Student: The target is an ASCH domain-containing protein from an unclassified Streptomyces: MNSQSLYFHPDYLDAVRAGRKTTTVRFRDPVEAGPVSLVFELDEEVVLPGVVTQVTEKTVARLSDVDARADGFRDLAELHDRLRYHYPDIGPADTITVVHFRPVR

The starting binder is a nanobody, numbered sequentially along its chain: QVKLQESGGGLVQPGGSLRLSCASSVPLSDFDILGWYRQAPGKQRELVAGITDDGPKFYADSVKGRFTISRDDAKNTVFLQMNSLTTEDTAVYYCNALEFTVDDDAEYWGQGTQVTVSS

In silico complex, binder last:
Amino acid sequence: MNSQSLYFHPDYLDAVRAGRKTTTVRFRDPVEAGPVSLVFELDEEVVLPGVVTQVTEKTVARLSDVDARADGFRDLAELHDRLRYHYPDIGPADTITVVHFRPVR
Amino acid sequence: QVKLQESGGGLVQPGGSLRLSCASSVPLSDFDILGWYRQAPGKQRELVAGITDDGPKFYADSVKGRFTISRDDAKNTVFLQMNSLTTEDTAVYYCNALEFTVDDDAEYWGQGTQVTVSS
């Protein structure tokens, strides 16, 4: 059994459940296709069963507004701000993974 | 009780193909995720392919484009079509089913079928 977990800010719980957030962009964080626990951390942890359906790679420079909206952001500027917040040294030539996922049921 | 039974394994030459079957004693719709795993000697069991109850499929990188998972709900059977086989695909292949419940997750395994790729 794969014991993989993906951790999210709890603000994304509604978007993930609704299918508005269908990707998550990761850097230096290997992710494999298959069953996954989608973990939303607040005072009490919420865990949804899920699946990673596809993992693709691109450079930060190749990210687009379409990528940002799939990731749950309004536009590319928001996604870039979030990436720089979590990864202060990230640059346009760095390779990130686009993780495609969904809750199961 | 739930039973999963694999068949279709065997000896095949590199570049060849095999089709594995997994017969379930219950309807496939009872499960949330169905999958194939494999274990080579001295290695950990690893995901090969999976399919969710509502249809989406997923694959390990090492088999993408060569292997296809499918299901036949009328026959309660899951399939793994394996093409362009290499010696690295030699392993025991296991059928797996996951059922998510309110209290706990249930996981079911078949007994495995040997696939050997050798010239």

Tutor: All the structures and effects we discuss are computed predictions, so real binding may differ.

Student: Binder Asp53, in CDR2, has no steady contact with the target. Would the D53F variant be expected to bind less well than the starting design?

Tutor: No, about as well. Phe53 rests against target Val104 and Arg105, but binder Asp32 loses touch with Val104, so gains and losses may cancel. The starting design remains our template, the best so far, on which each variant is built.

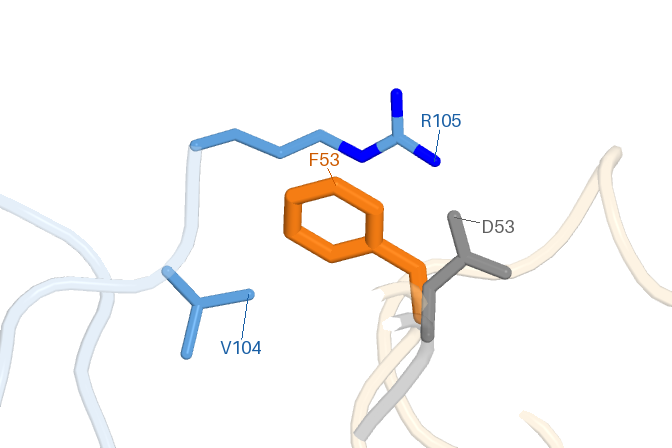
D53F is shown beside target Val104 and Arg105, with the old side chain gray, the new one orange and target residues blue. Throughout, dashed lines are the polar contacts of just the one model drawn; the text goes by what most predictions agree on, which may be fewer bonds.

Student: Binder Ile33, in CDR1, lies against target Pro35 and Val104. Does the I33F variant bind more tightly than the template in the predictions?

Tutor: No, far less tightly, and no reliable bound arrangement emerges. A rigid ring may be too bulky for the space isoleucine fills.

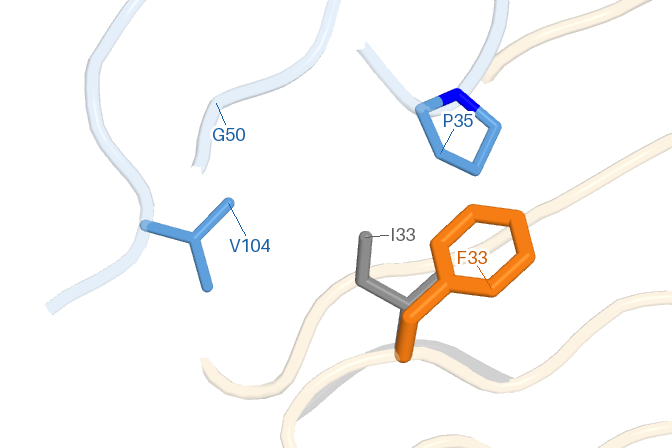
I33F is overlaid on the template's pose near target Pro35, Gly50 and Val104.

Student: Tell me whether I33Y with E107R leaves predicted binding better or worse. Binder Glu107, in CDR3, touches target Met1.

Tutor: Much worse, with the binder's placement uncertain. Neither replacement can be blamed alone, though the result fits the idea that position 33 lacks room for a ring.

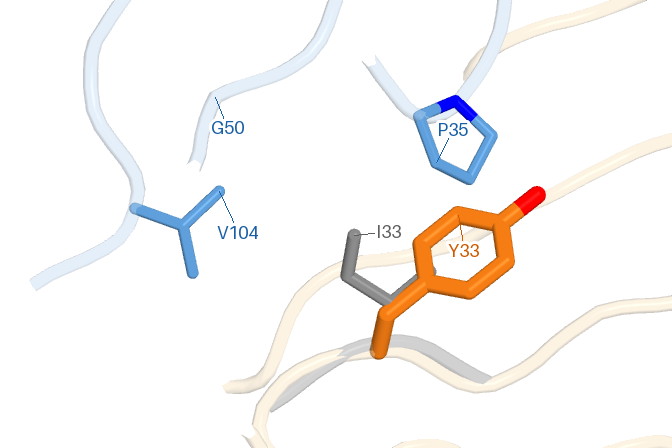
I33Y is overlaid on the template's pose near target Pro35, Gly50 and Val104.

Student: Is E107W, replacing that same glutamate next to target Met1, harmful or helpful?

Tutor: Helpful, by prediction. Trp107 hydrogen-bonds to the backbone of target Met1 and lies against Met1 and Pro35. Tryptophan probably suits this spot because it combines a broad nonpolar face with a hydrogen-bond donor. Other contacts shift too: binder Trp109 meets Met1 as Leu98 leaves it, and binder Ile33 reaches target Val51. This variant becomes the template.

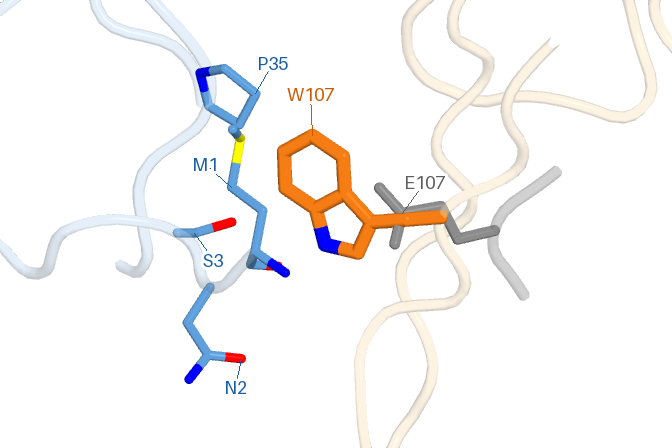
E107W is shown with target Met1, Asn2, Ser3 and Pro35.

Student: Binder Asp32, in CDR1, forms a salt bridge with target Arg105. Summarise the binding consequence of D32Y.

Tutor: Greatly reduced predicted binding, with no dependable picture of the complex. Tyrosine is uncharged, so losing the salt bridge is a likely cause.

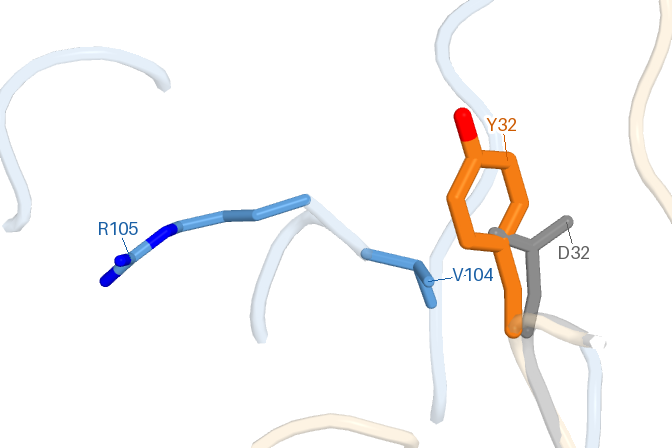
D32Y is shown with target Val104 and Arg105.

Student: Binder Phe100, in CDR3, sits against target Pro49 and Val104. Would the F100H variant bind less well than the template?

Tutor: Yes, it is expected to bind far less well. His100 keeps the Pro49 contact and makes a backbone hydrogen bond to target Arg105, but loses Val104. The smaller, more polar ring seems to cover this nonpolar patch poorly.

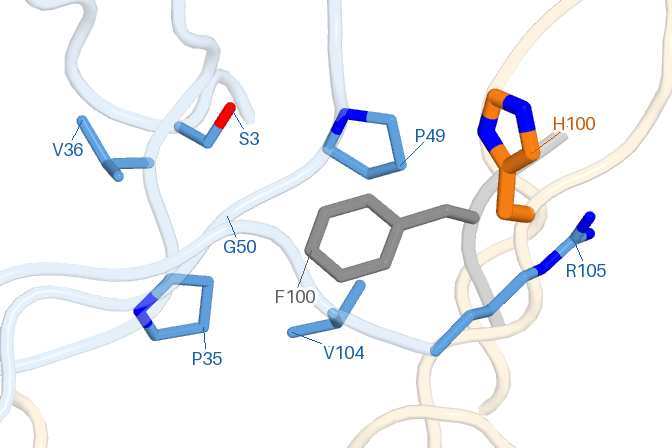
F100H appears among target Pro35, Pro49, Val104 and Arg105.

Student: With F100E at the same patch, does the binder hold the target more tightly than the template does?

Tutor: No, much less tightly, according to the prediction, which cannot place it with any certainty. Burying a charge against proline and valine is probably costly.

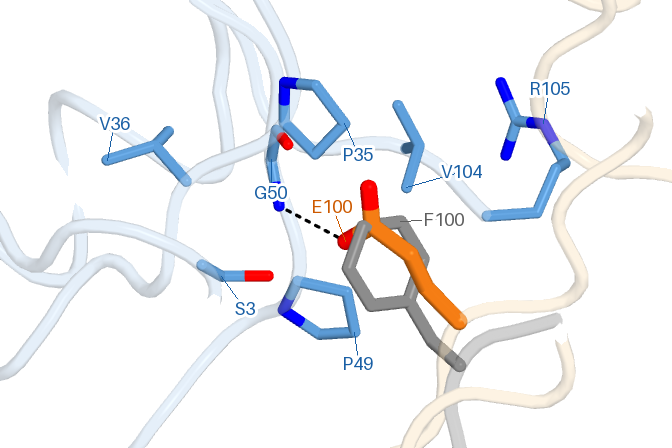
F100E appears among target Pro35, Pro49, Val104 and Arg105.

Student: Tell me whether F100D, putting a shorter acid in place of that ring, leaves binding better or worse.

Tutor: Far worse as modelled, again without a trustworthy complex. Aspartate presumably brings the same charge penalty and offers even less nonpolar surface.

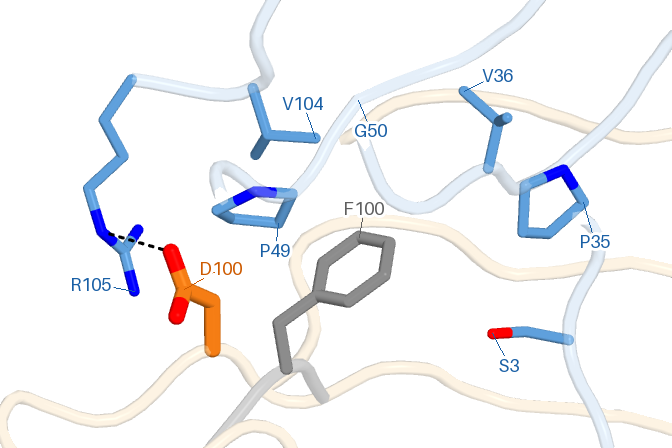
F100D appears among target Pro35, Pro49, Val104 and Arg105.

Student: Is D32K, at the aspartate paired with target Arg105, harmful or helpful?

Tutor: Very harmful, the prediction suggests. Lys32 only grazes target Val104 and Arg105. The salt bridge is gone, and the lysine's positive charge may repel the arginine.

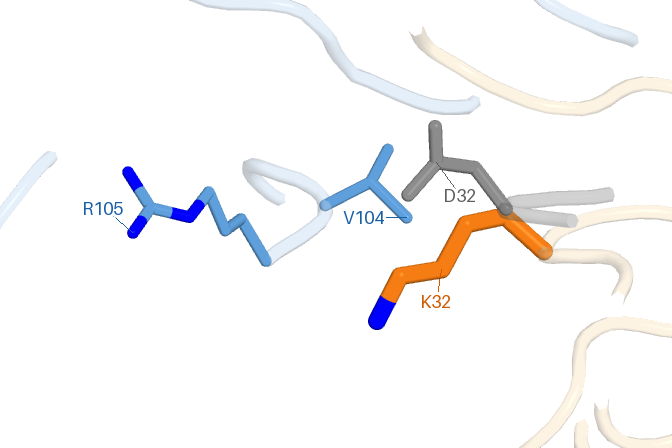
D32K is drawn beside target Val104 and Arg105.

Student: Binder Phe58, in CDR2, lies across target Gly34, Val51 and Thr53. Summarise the binding consequence of F58R.

Tutor: Sharply reduced computed binding, and the binder finds no convincing position. A flexible, charged arginine is probably a poor substitute for a flat ring on this uncharged stretch of the target's strands.

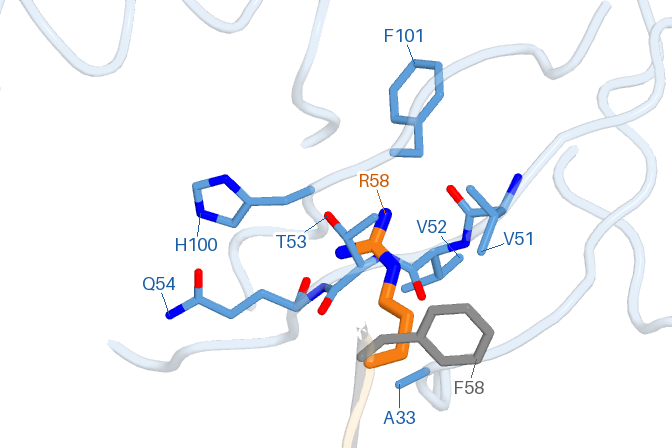
F58R is overlaid on the template's pose near target Ala33, Val51 and Thr53.

Student: Would D32W, replacing the aspartate that bridges to target Arg105, bind less well than the template?

Tutor: Yes, far less well in the prediction. Trp32 does lie against target Val104 and Arg105, while elsewhere binder Tyr37 loses contact with target Met1. Taken with tyrosine and lysine, this suggests that bulk cannot stand in for the negative charge here.

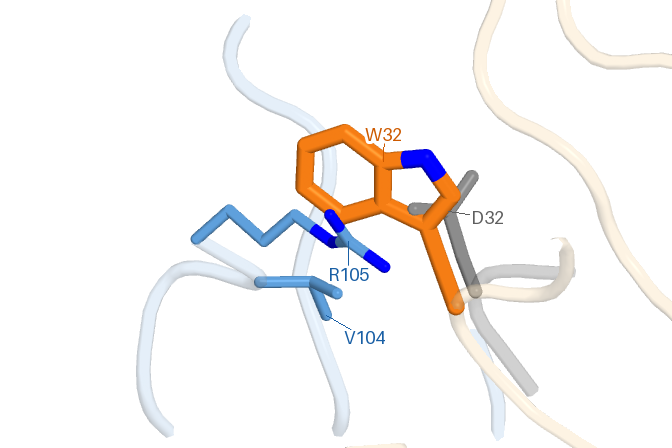
D32W is drawn beside target Val104 and Arg105.

Student: Binder Leu98, in CDR3, touches target Pro35, and binder Phe100 covers target Pro49 and Val104. Does L98Y with F100L bind more tightly than the template?

Tutor: No, it is predicted to bind much less tightly, with no clear bound arrangement. Tyrosine may crowd Pro35, or leucine may cover too little of the ring's patch, but this variant cannot separate the two.

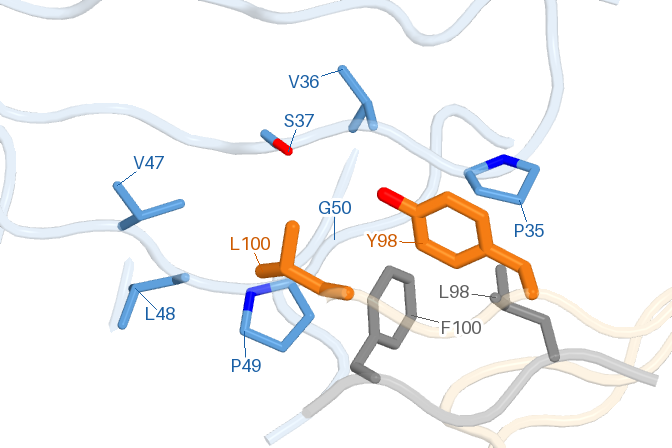
L98Y and F100L are shown with target Pro35, Ser37 and Pro49.

Student: Binder Pro56, in CDR2, only brushes target Arg102. Tell me whether P56L, together with F100N at the nonpolar patch, leaves binding better or worse.

Tutor: Worse, as computed. Leu56 rests on target Thr53 and Arg102, and binder Phe58 regains target Pro35, but Asn100 keeps only target Pro49. The drop is milder than in the other variants lacking Phe100. The new contacts at 56 might partly compensate, or asparagine might be better tolerated.

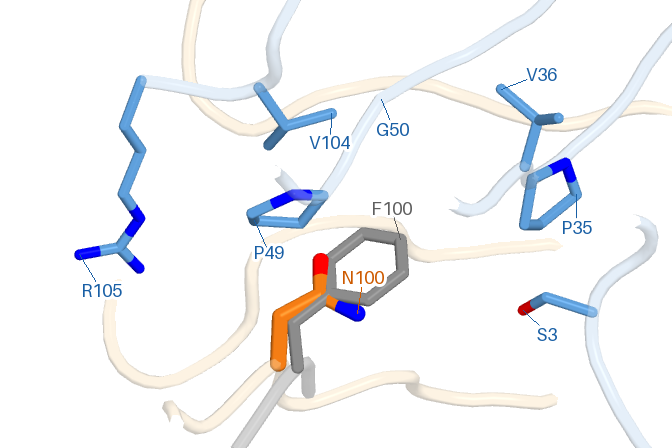
F100N appears among target Pro35, Pro49, Val104 and Arg105.

Student: Is F58I with W107Q harmful or helpful? The first ring lies on target Gly34, Val51 and Thr53, the second on target Met1 and Pro35.

Tutor: Very harmful to predicted binding, and the complex is too uncertain to read contacts from. Two broad aromatic faces go at once, which probably leaves both patches poorly covered, though either replacement could account for the loss.

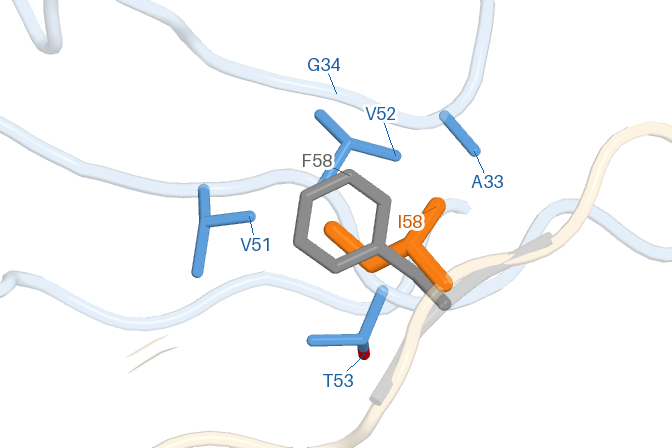
F58I is overlaid on the template's pose near target Gly34, Val51 and Thr53.

Student: Binder Asp105, in CDR3, hydrogen-bonds to target Ser3. Summarise the binding consequence of D105E.

Tutor: Enhanced predicted binding. Glu105 keeps that hydrogen bond, adds another to the backbone of Ser3 and nestles against it, and binder Trp107 now touches Ser3 too. The charge is unchanged, so the extra methylene probably helps by reaching further toward the target's N-terminal loop. This variant, carrying E107W and D105E, becomes the template.

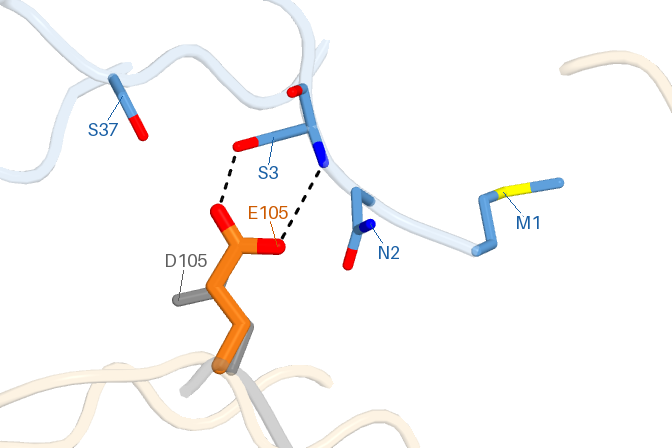
D105E is shown with target Met1, Asn2, Ser3 and Ser37.

Student: Binder Thr52, in CDR2, makes only glancing contact with target Val51 and Arg102. Would T52N with E105D, which shortens the acid at target Ser3 again, bind less well than the template?

Tutor: Yes, it is modelled to bind far less well, with no settled placement. Undoing D105E probably costs something. The branched threonine may also fit better than asparagine, although its faint contacts do not explain so large a drop.

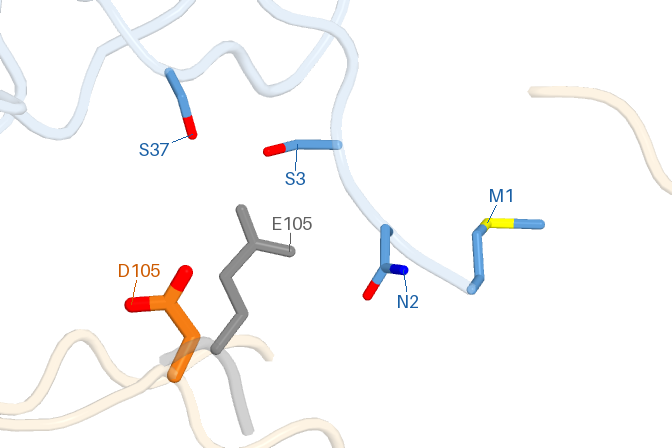
E105D is overlaid on the template's pose near target Met1, Asn2, Ser3 and Ser37.

Student: Binder Tyr59, in CDR2, just skims target Ala33. Binder Phe100 still covers target Pro49 and Val104, and in this template its backbone hydrogen-bonds to target Arg105. Does Y59K with F100L bind more tightly?

Tutor: No, far less tightly by prediction, and no reliable complex forms. Both variants containing Leu100 fare badly, which points to the missing ring, but F100L never appears alone and Lys59 may contribute.

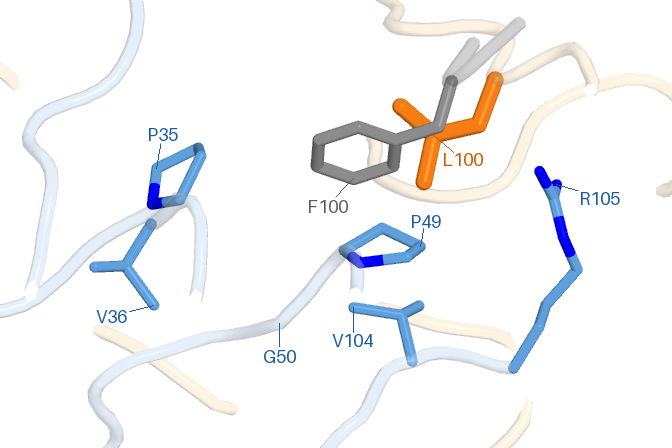
F100L is overlaid on the template's pose near target Pro49, Val104 and Arg105.

Student: Tell me whether D53F with P56E leaves binding better or worse. Binder Asp53 still has no steady partner, and binder Pro56 hardly reaches target Arg102.

Tutor: Better, as predicted. Glu56 forms a salt bridge with Arg102 and leans on target Thr53, while Phe53 lies against target Val104 and Arg105. Binder Phe100 loses its backbone hydrogen bond to Arg105. D53F alone makes little difference in the starting design, so the new salt bridge is a plausible source of the gain. The template has changed since then, however, and the two replacements may work together. Both are kept.

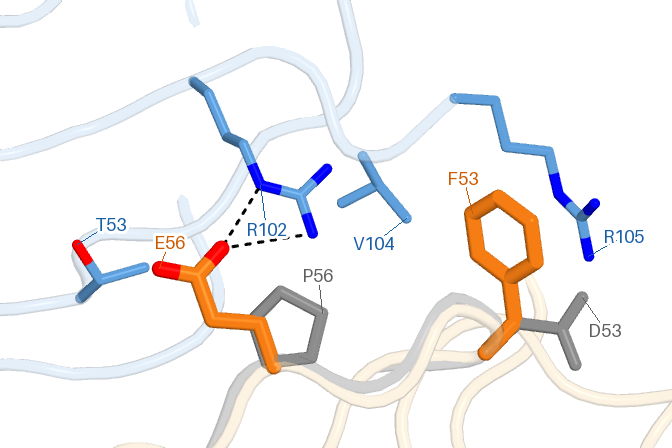
D53F and P56E are shown with target Thr53, Arg102, Val104 and Arg105.

Student: Which design is best overall?

Tutor: That one, carrying D53F, P56E, D105E and E107W. It is predicted to bind far better than the starting design, with a confidently modelled interface: QVKLQESGGGLVQPGGSLRLSCASSVPLSDFDILGWYRQAPGKQRELVAGITFDGEKFYADSVKGRFTISRDDAKNTVFLQMNSLTTEDTAVYYCNALEFTVDDEAWYWGQGTQVTVSS

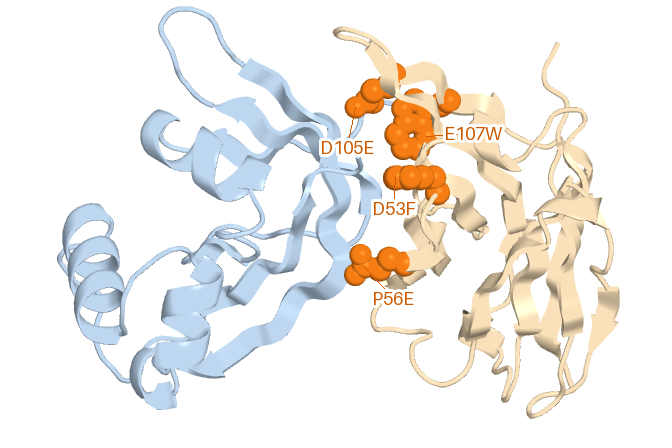
The whole final complex is shown with the target pale blue, the binder pale orange and the side chains that differ from the start as orange spheres.

Student: What does this target want from a binder?

Tutor: The predictions favor nonpolar side chains fitted closely to the target's strands and nearby loops. Binder Ile33 sits on target Pro35, Val51 and Val104, and binder Leu98 on Pro35. Aromatic rings suit three other binder positions: Phe58 over target Gly34, Val51 and Thr53, Phe100 over target Pro49 and Val104, and Trp107 against target Met1, Ser3 and Pro35, with a hydrogen bond to the Met1 backbone.

Around these, they favor acids. Binder Asp32 pairs with target Arg105, binder Asp54 and Glu56 pair with target Arg102, and glutamate at binder position 105 engages target Ser3 better than aspartate does. Binder Phe53 fits beside target Val104 and Arg105, though it shows no benefit alone.

They argue against an aromatic ring at binder position 33, an aromatic or positive residue at 32, arginine at 58, and polar or charged residues at 100. Smaller nonpolar residues at 58 and 100 also look risky, although that evidence comes only from paired replacements.